Q: A proline, followed directly by a second, sits in a helical patch of a STAS/SEC14 domain-containing protein from Acidobacteriota. That protein is the target, and the binder is a 64-residue minibinder.

Target: MNKDRPYIIKLENREKYLYALVSGKTLTSEIAKMYWDEIAEMCCTLKKSKIMIEKDFVKSVSPPEMLEMGVYLGKILSGKKIAFLDQYKNESINELGKVIARNKGVIMRIFKNTEDAEKWLIGG

Starting binder: MSEELEATPEEEQDPDFQEIVDALVQYYRKHKDESAARYLLRNGDPYERRMAAAALRRIAEEEQ

Folding the sequences together gives this model.
């Protein structure tokens, strides 16, 4: 497996969803693809359809890169329910990714705290 | 102008279509950066290209 990842990922198998914390120094589209691939693989292994992800990178990718990531999420996570949190103020760029992913069949919402995210993810 | 880049009547009333157009326009309003819309116009499927064109028309109107 990758011994020298350019990011840290912590995955927790929670009762009702997969939890992921991703962090690092510099976010790139390659890094984002890598950690989303890890999340998708773990969802498949654990048979989870619901994901909570916290992103901890100061800056996000460019707008074109974010659109590409939204399309990619549609390919690997269509039909999944994703509660997304960002540790930083990246609201407008995250919105671009969210709307494209939603257009491709991902059930995604952005939250400011994990309590609200969990309520939505579990209850509906 | 190009008719294939005009939203259809169904798209004009589709909240999902309009959500993406709004996100593209709001990104421009905040950052003065239309690169997402231009990327979709160049690389998107016909549906995505119509979204991008709609966003760019709204952006152009705001610059006047």
């Amino acid at each position: 497996m990758n011994k020298d990842r350019p990011y840290i990922i912590k995955l927790e198998n929670r009762e009702k969803y997969l939890y992921a914390l991703v962090s690092g120094k510099t976010l790139t589209s390659e890094i984002a693809k890598m950690y989303w691939d890890e999340i998708a693989e773990m969802c498949c292994t654990l048979k989870k359809s619901k994901i909570m992800i916290e992103k901890d990178f100061v800056k996000s990718v460019s707008p074109p890169e974010m659109l590409e990531m939204g399309v990619y999420l549609g390919k690997i996570l269509s039909g999944k329910k994703i509660a997304f949190l960002d540790q930083y103020k990246n609201e407008s760029i995250n919105e671009l990714g969210k709307v494209i992913a939603r257009n491709k069949g991902v059930i995604m919402r952005i939250f400011k705290n994990t309590e609200d995210a969990e309520k939505w993810l579990i209850g509906g | 102008m190009s008719e294939e880049l005009e939203a259809t009547p169904e798209e004009e009333q589709d909240p999902d279509f309009q959500e993406i157009v709004d996100a593209l326009v709001q990104y421009y309003r905040k950052h003065k950066d239309e690169s997402a819309a231009r990327y979709l116009l160049r690389n998107g499927d016909p549906y995505e290209r119509r979204m991008a064109a709609a966003a760019l028309r709204r952006i152009a109107e705001e610059e006047q």

How do they meet?

A: All structures and binding effects here are computed, with no experimental measurement behind them. Binder helices 2 and 3 cover the target's Pro63, Pro64, Leu67, Ile93, Leu96 and Val99. The binder's Glu19 and Glu48 form salt bridges with target Arg102 and Lys104.

Q: What does E19D/A36M/L40W do to the binder?

A: It is predicted to destabilize the complex severely, leaving no reliable pose. Asp19 shortens the reach toward target Arg102, while Met36 and Trp40 both add bulk where the binder met target Leu67. Crowding is possible, but no single edit can be blamed.

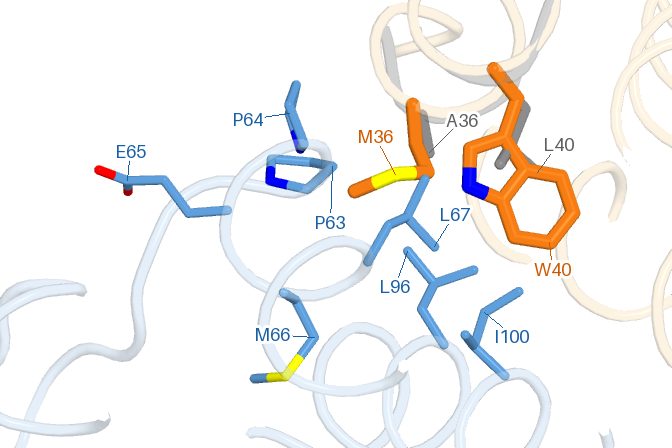
A36M and L40W, laid onto the earlier pose near target Pro63, Leu67 and Leu96, with old side chains gray, new ones orange and target residues blue. The close-ups each come from a single predicted structure, whose polar contacts are dashed; the text counts only contacts that most of the models share.

Q: And H31Y/D33E/Y39R/L40E?

A: The modelled interface deteriorates sharply, and the binder sits differently. Tyr31 touches target Ser92 without histidine's hydrogen bond, and Glu33 and Arg39 find no lasting partner. Glu40 leaves target Leu67 for Ser62 and the prolines, perhaps because charge suits that greasy surface poorly.

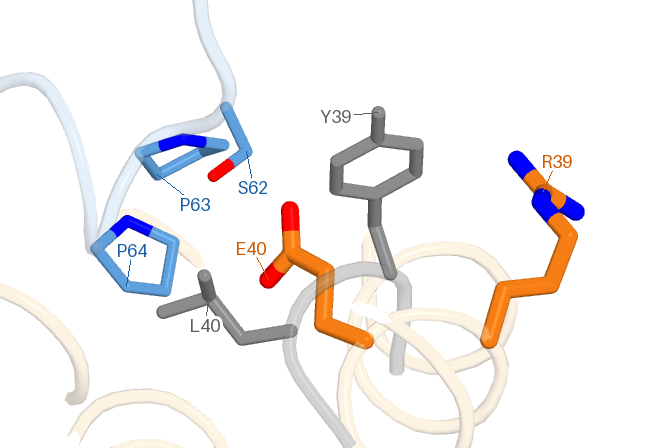
L40E and Y39R near target Ser62, Pro63 and Pro64, with the old binder laid onto the new pose.

Q: What about Y27F/E48D?

A: The predicted effect is positive, and this becomes the best design so far. On helix 2, Phe27 keeps tyrosine's contacts with target Pro63, Ser92, Ile93 and Leu96, where a hydroxyl may be unnecessary. Asp48 retains the bridge to target Lys104, and binder Tyr47 gains a hydrogen bond to target Asn103. Either edit could be responsible.

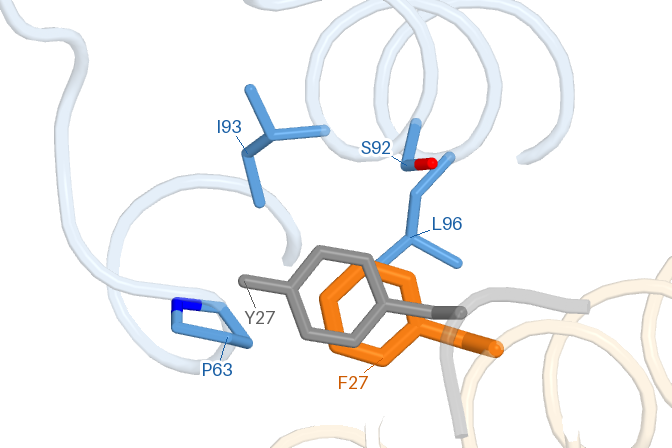
Y27F beside target Pro63, Ser92, Ile93 and Leu96.

Q: How does F17W/F27V/Y39W/Y47E fare?

A: It is expected to be a far weaker binder, with no dependable placement. Val27 probably cannot fill the ring's space, Trp39 enlarges the side chain over target Pro64 and Leu67, and Glu47 replaces the tyrosine bonded to target Asn103. Position 17 had no regular contact.

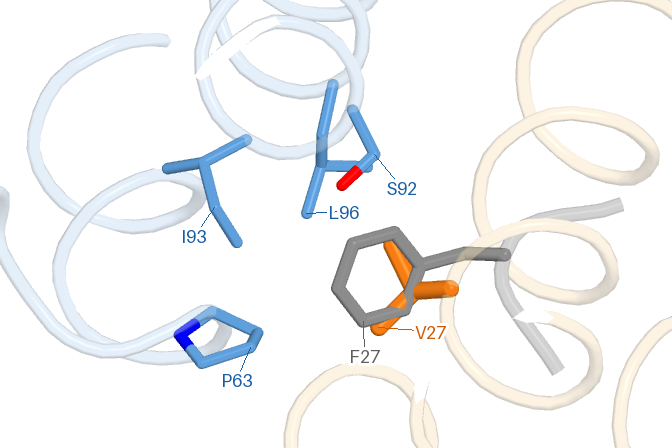
F27V beside target Pro63, Ser92, Ile93 and Leu96.

Q: And L24Q/F27L/S35A/D48H?

A: This is expected to reduce affinity greatly, and the pose is uncertain. Leu27 removes the ring and His48 the charge that paired with target Lys104. Gln24 adds polarity near target Leu96, while Ala35 trims a side chain touching target Pro64.

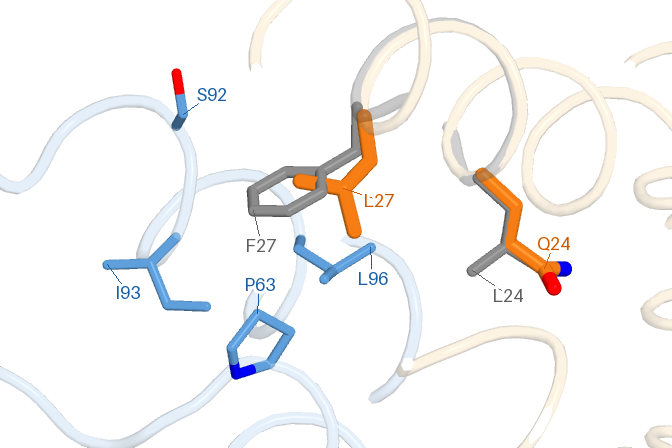
F27L and L24Q, laid onto the earlier pose by target Pro63, Ile93 and Leu96.

Q: What comes of E3A/I20V/L40W?

A: The modelled interface improves, so all three edits carry forward. Leu40 on helix 3 touched only target Leu67, whereas Trp40 also reaches Val71 and Ile100, plausibly covering more hydrophobic surface. Val20 keeps isoleucine's contacts with target Val99, Ile100 and Asn103, and Ala3 stays off the interface.

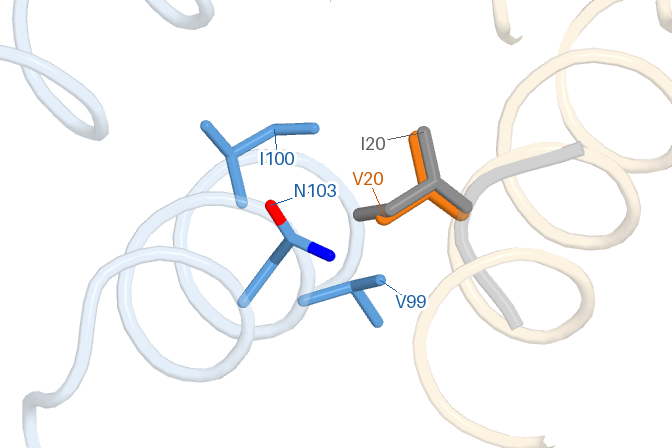
I20V beside target Val99, Ile100 and Asn103.

Q: What about E6R/A23V/M51Q/A52G?

A: These are predicted to stabilize the complex, giving a new best design so far. Ala23 on helix 2 met only target Val99, while the larger Val23 adds Glu95 and Leu96. That snugger fit is the likeliest cause, since Gln51 only grazes target Asn103 and Arg6 and Gly52 make no consistent contact.

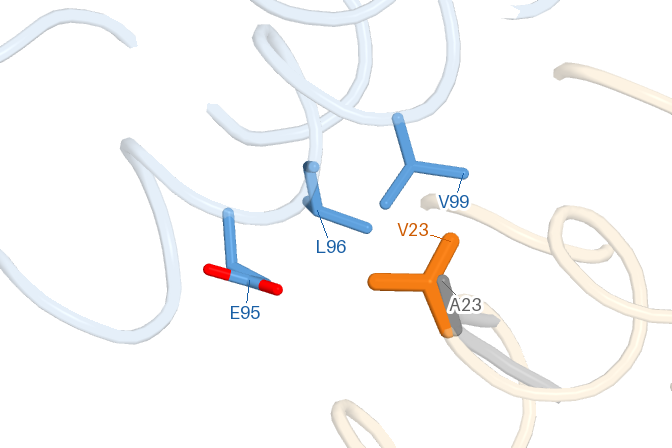
A23V beside target Glu95, Leu96 and Val99.

Q: And L24T/F27L?

A: The predicted effect is strongly negative, and no trustworthy pose emerges. Leu24 lay against target Leu67, and Phe27 against target Pro63, Ile93 and Leu96. Shrinking both probably leaves this hydrophobic patch underfilled.

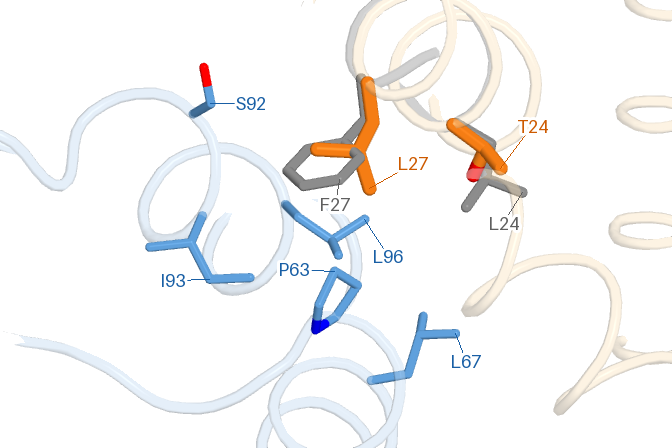
F27L and L24T near target Pro63, Leu67, Ile93 and Leu96.

Q: How does E19I/V20S/D48L/Q51N do?

A: It is predicted to destabilize the complex greatly, and its placement is unresolved. The acids paired with target Arg102 and Lys104 both disappear, and polar Ser20 replaces a valine that suited target Val99 and Ile100. Asn51 alters only a marginal contact.

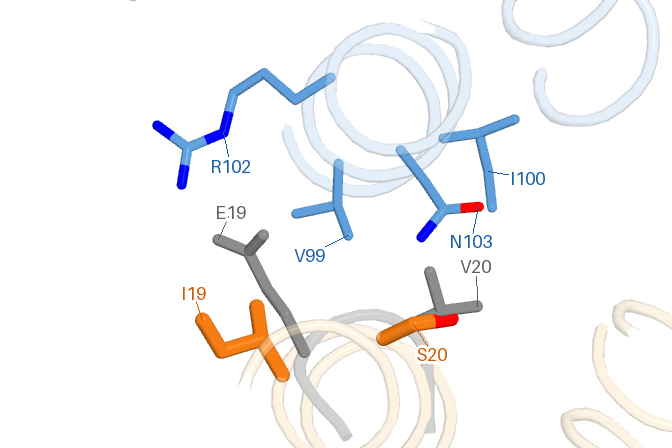
V20S and E19I, laid onto the earlier pose by target Val99, Ile100, Arg102 and Asn103.

Q: What of A3E/V23A/F27L/W40Y?

A: A much weaker binder is expected, without a settled pose. Glu3 lies away from the target, but the other edits shrink three side chains that together covered target Leu67, Leu96, Val99 and Ile100. Their losses may add up.

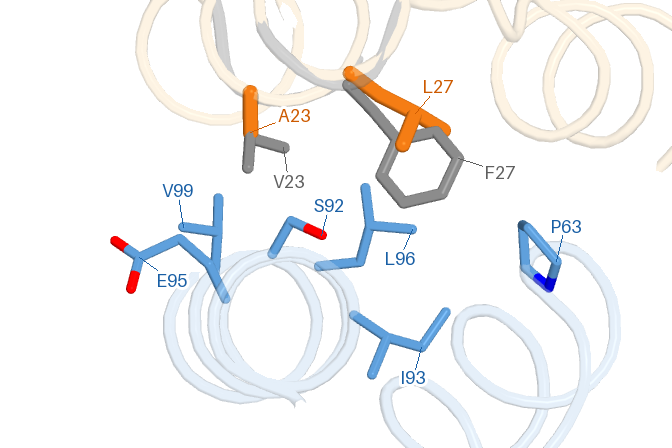
F27L and V23A, laid onto the earlier pose by target Pro63, Leu96 and Val99.

Q: And E19K/V23I/Y47F/D48S?

A: The modelled interface deteriorates badly as the binder shifts. Lys19 pairs with target Glu95 instead of Arg102, and Ile23 slides from target Val99 toward Ser92. Phe47 cannot hydrogen-bond to target Asn103, and Ser48 gives up the bridge to target Lys104. Binder Asp45 takes over that bridge, apparently without compensating.

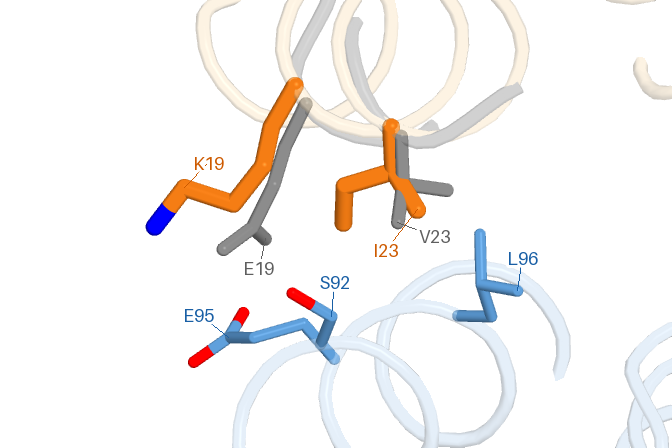
V23I and E19K near target Ser92, Glu95 and Leu96, with the old binder laid onto the new pose.

Q: What does Q26N/Y39K/W40Y do?

A: Predicted affinity is essentially unchanged, so the edits are not kept. Lys39 still lies along target Pro64, Leu67 and Glu68, though without the hydrogen bond to Glu68. Tyr40 loses target Lys104 but covers Leu67, Val71 and Ile100, so a smaller ring seems adequate. Asn26 stays off the target.

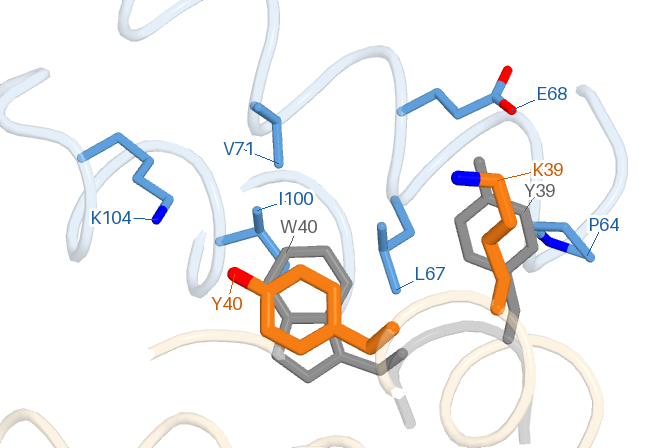
W40Y and Y39K beside target Pro64, Leu67, Glu68, Val71, Ile100 and Lys104.

Q: And F17R/D33N?

A: The pair is expected to reduce affinity, though direct contacts hardly explain why. Position 17 has no stable partner before or after, and loop residue 33 still only brushes target Pro63. Binder Asp16 does lose its backbone hydrogen bond to target Asn103, possibly an indirect effect.

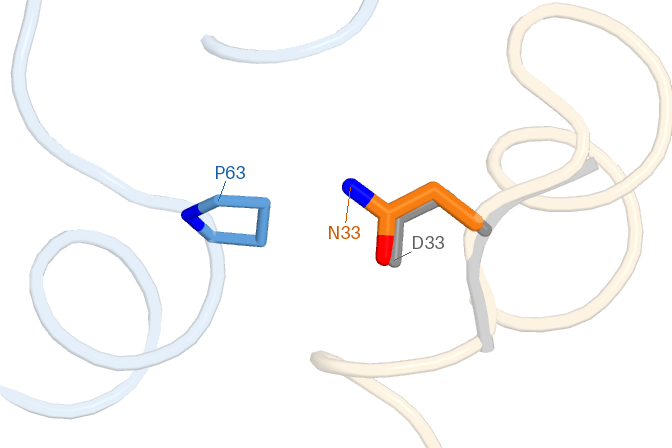
D33N near target Pro63.

Q: What about E19R/L24V?

A: The predicted effect is about neutral, and neither edit is retained. Arg19 gives up the salt bridge to target Arg102, and Val24 leaves target Leu67 and just skims Leu96. Both old contacts therefore appear dispensable here.

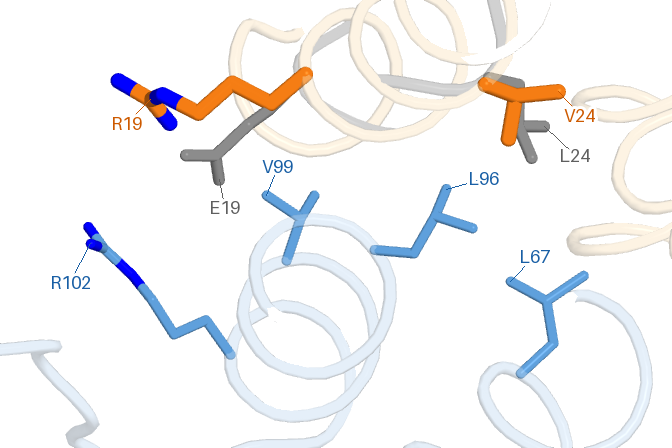
E19R and L24V near target Leu67, Leu96, Val99 and Arg102.

Q: How does K30E/W40Q fare?

A: The modelled interface holds roughly level, and the best design so far stands. Residue 30 only grazes target Ser92 with either charge. Gln40 loses most of tryptophan's coverage, while binder Ser35 and Ala36 pick up target Pro64 and Leu67, which may compensate. That cautions against crediting Trp40 alone for the earlier gain.

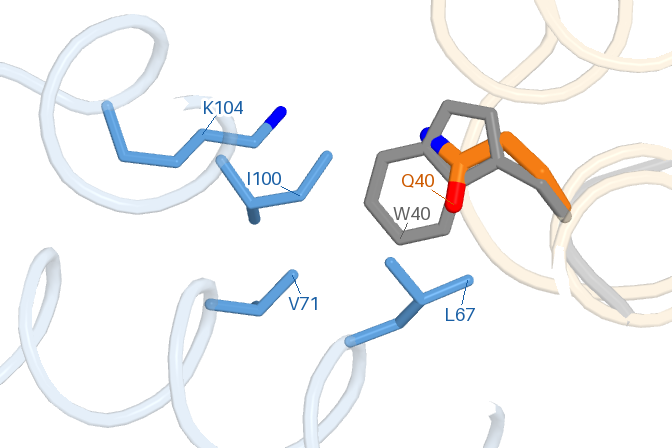
W40Q near target Leu67, Val71, Ile100 and Lys104.

Q: And L24M/F27L/K30A?

A: This variant is expected to be a weaker binder. Met24 preserves the contact with target Leu67, and Ala30 remains peripheral. Leu27 holds target Pro63 and Ser92 but loses Ile93 and Leu96, suggesting that leucine lacks the ring's reach.

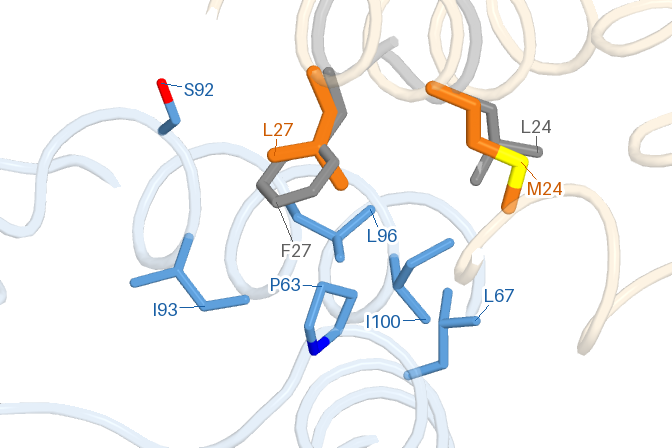
F27L and L24M near target Pro63, Leu67, Ile93 and Leu96.

Q: What comes of E19Y/F27I/H31D/Q51F?

A: The predicted effect is heavily negative, with no credible pose. Ile27 removes the ring, Tyr19 the charge facing target Arg102, and Asp31 the histidine bonded to target Ser92. Phe51 adds bulk near target Asn103. Their shares cannot be separated.

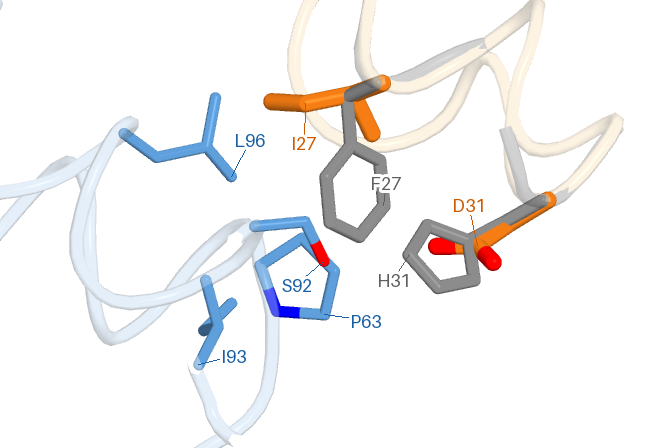
F27I and H31D, laid onto the earlier pose by target Pro63, Ser92, Ile93 and Leu96.

Q: Which design comes out best overall?

A: The one carrying E3A/E6R/I20V/A23V/Y27F/L40W/E48D/M51Q/A52G. It is expected to be a far stronger binder than the starting design, and its interface is modelled with confidence.

Final binder: MSAELRATPEEEQDPDFQEVVDVLVQFYRKHKDESAARYWLRNGDPYDRRQGAAALRRIAEEEQ

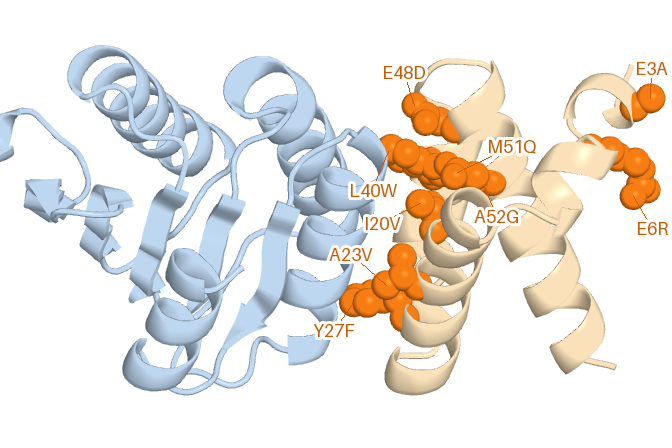
The final complex, with the target pale blue, the binder pale orange and side chains that differ from the start as orange spheres.

Q: What does this target want from a binder?

A: The predictions chiefly favor an aromatic ring at binder position 27, against target Pro63, Ile93 and Leu96. Every variant with leucine, isoleucine or valine there fares worse, although each carries other edits. They also favor valines at 20 and 23, over the target's Leu96, Val99 and Ile100. Tryptophan at 40 spans target Leu67, Val71 and Ile100, but variants with tyrosine or glutamine can match it.

Around the rim, the predictions favor an acid at binder position 48 for target Lys104, Tyr47 for target Asn103 and His31 for target Ser92, though none is tested alone. The salt bridge from binder Glu19 and the hydrogen bond from Tyr39 look more negotiable. The changes to avoid appear to be losing the ring at 27, shrinking several hydrophobic contacts together, placing an acid at 40 and stripping several polar partners at once.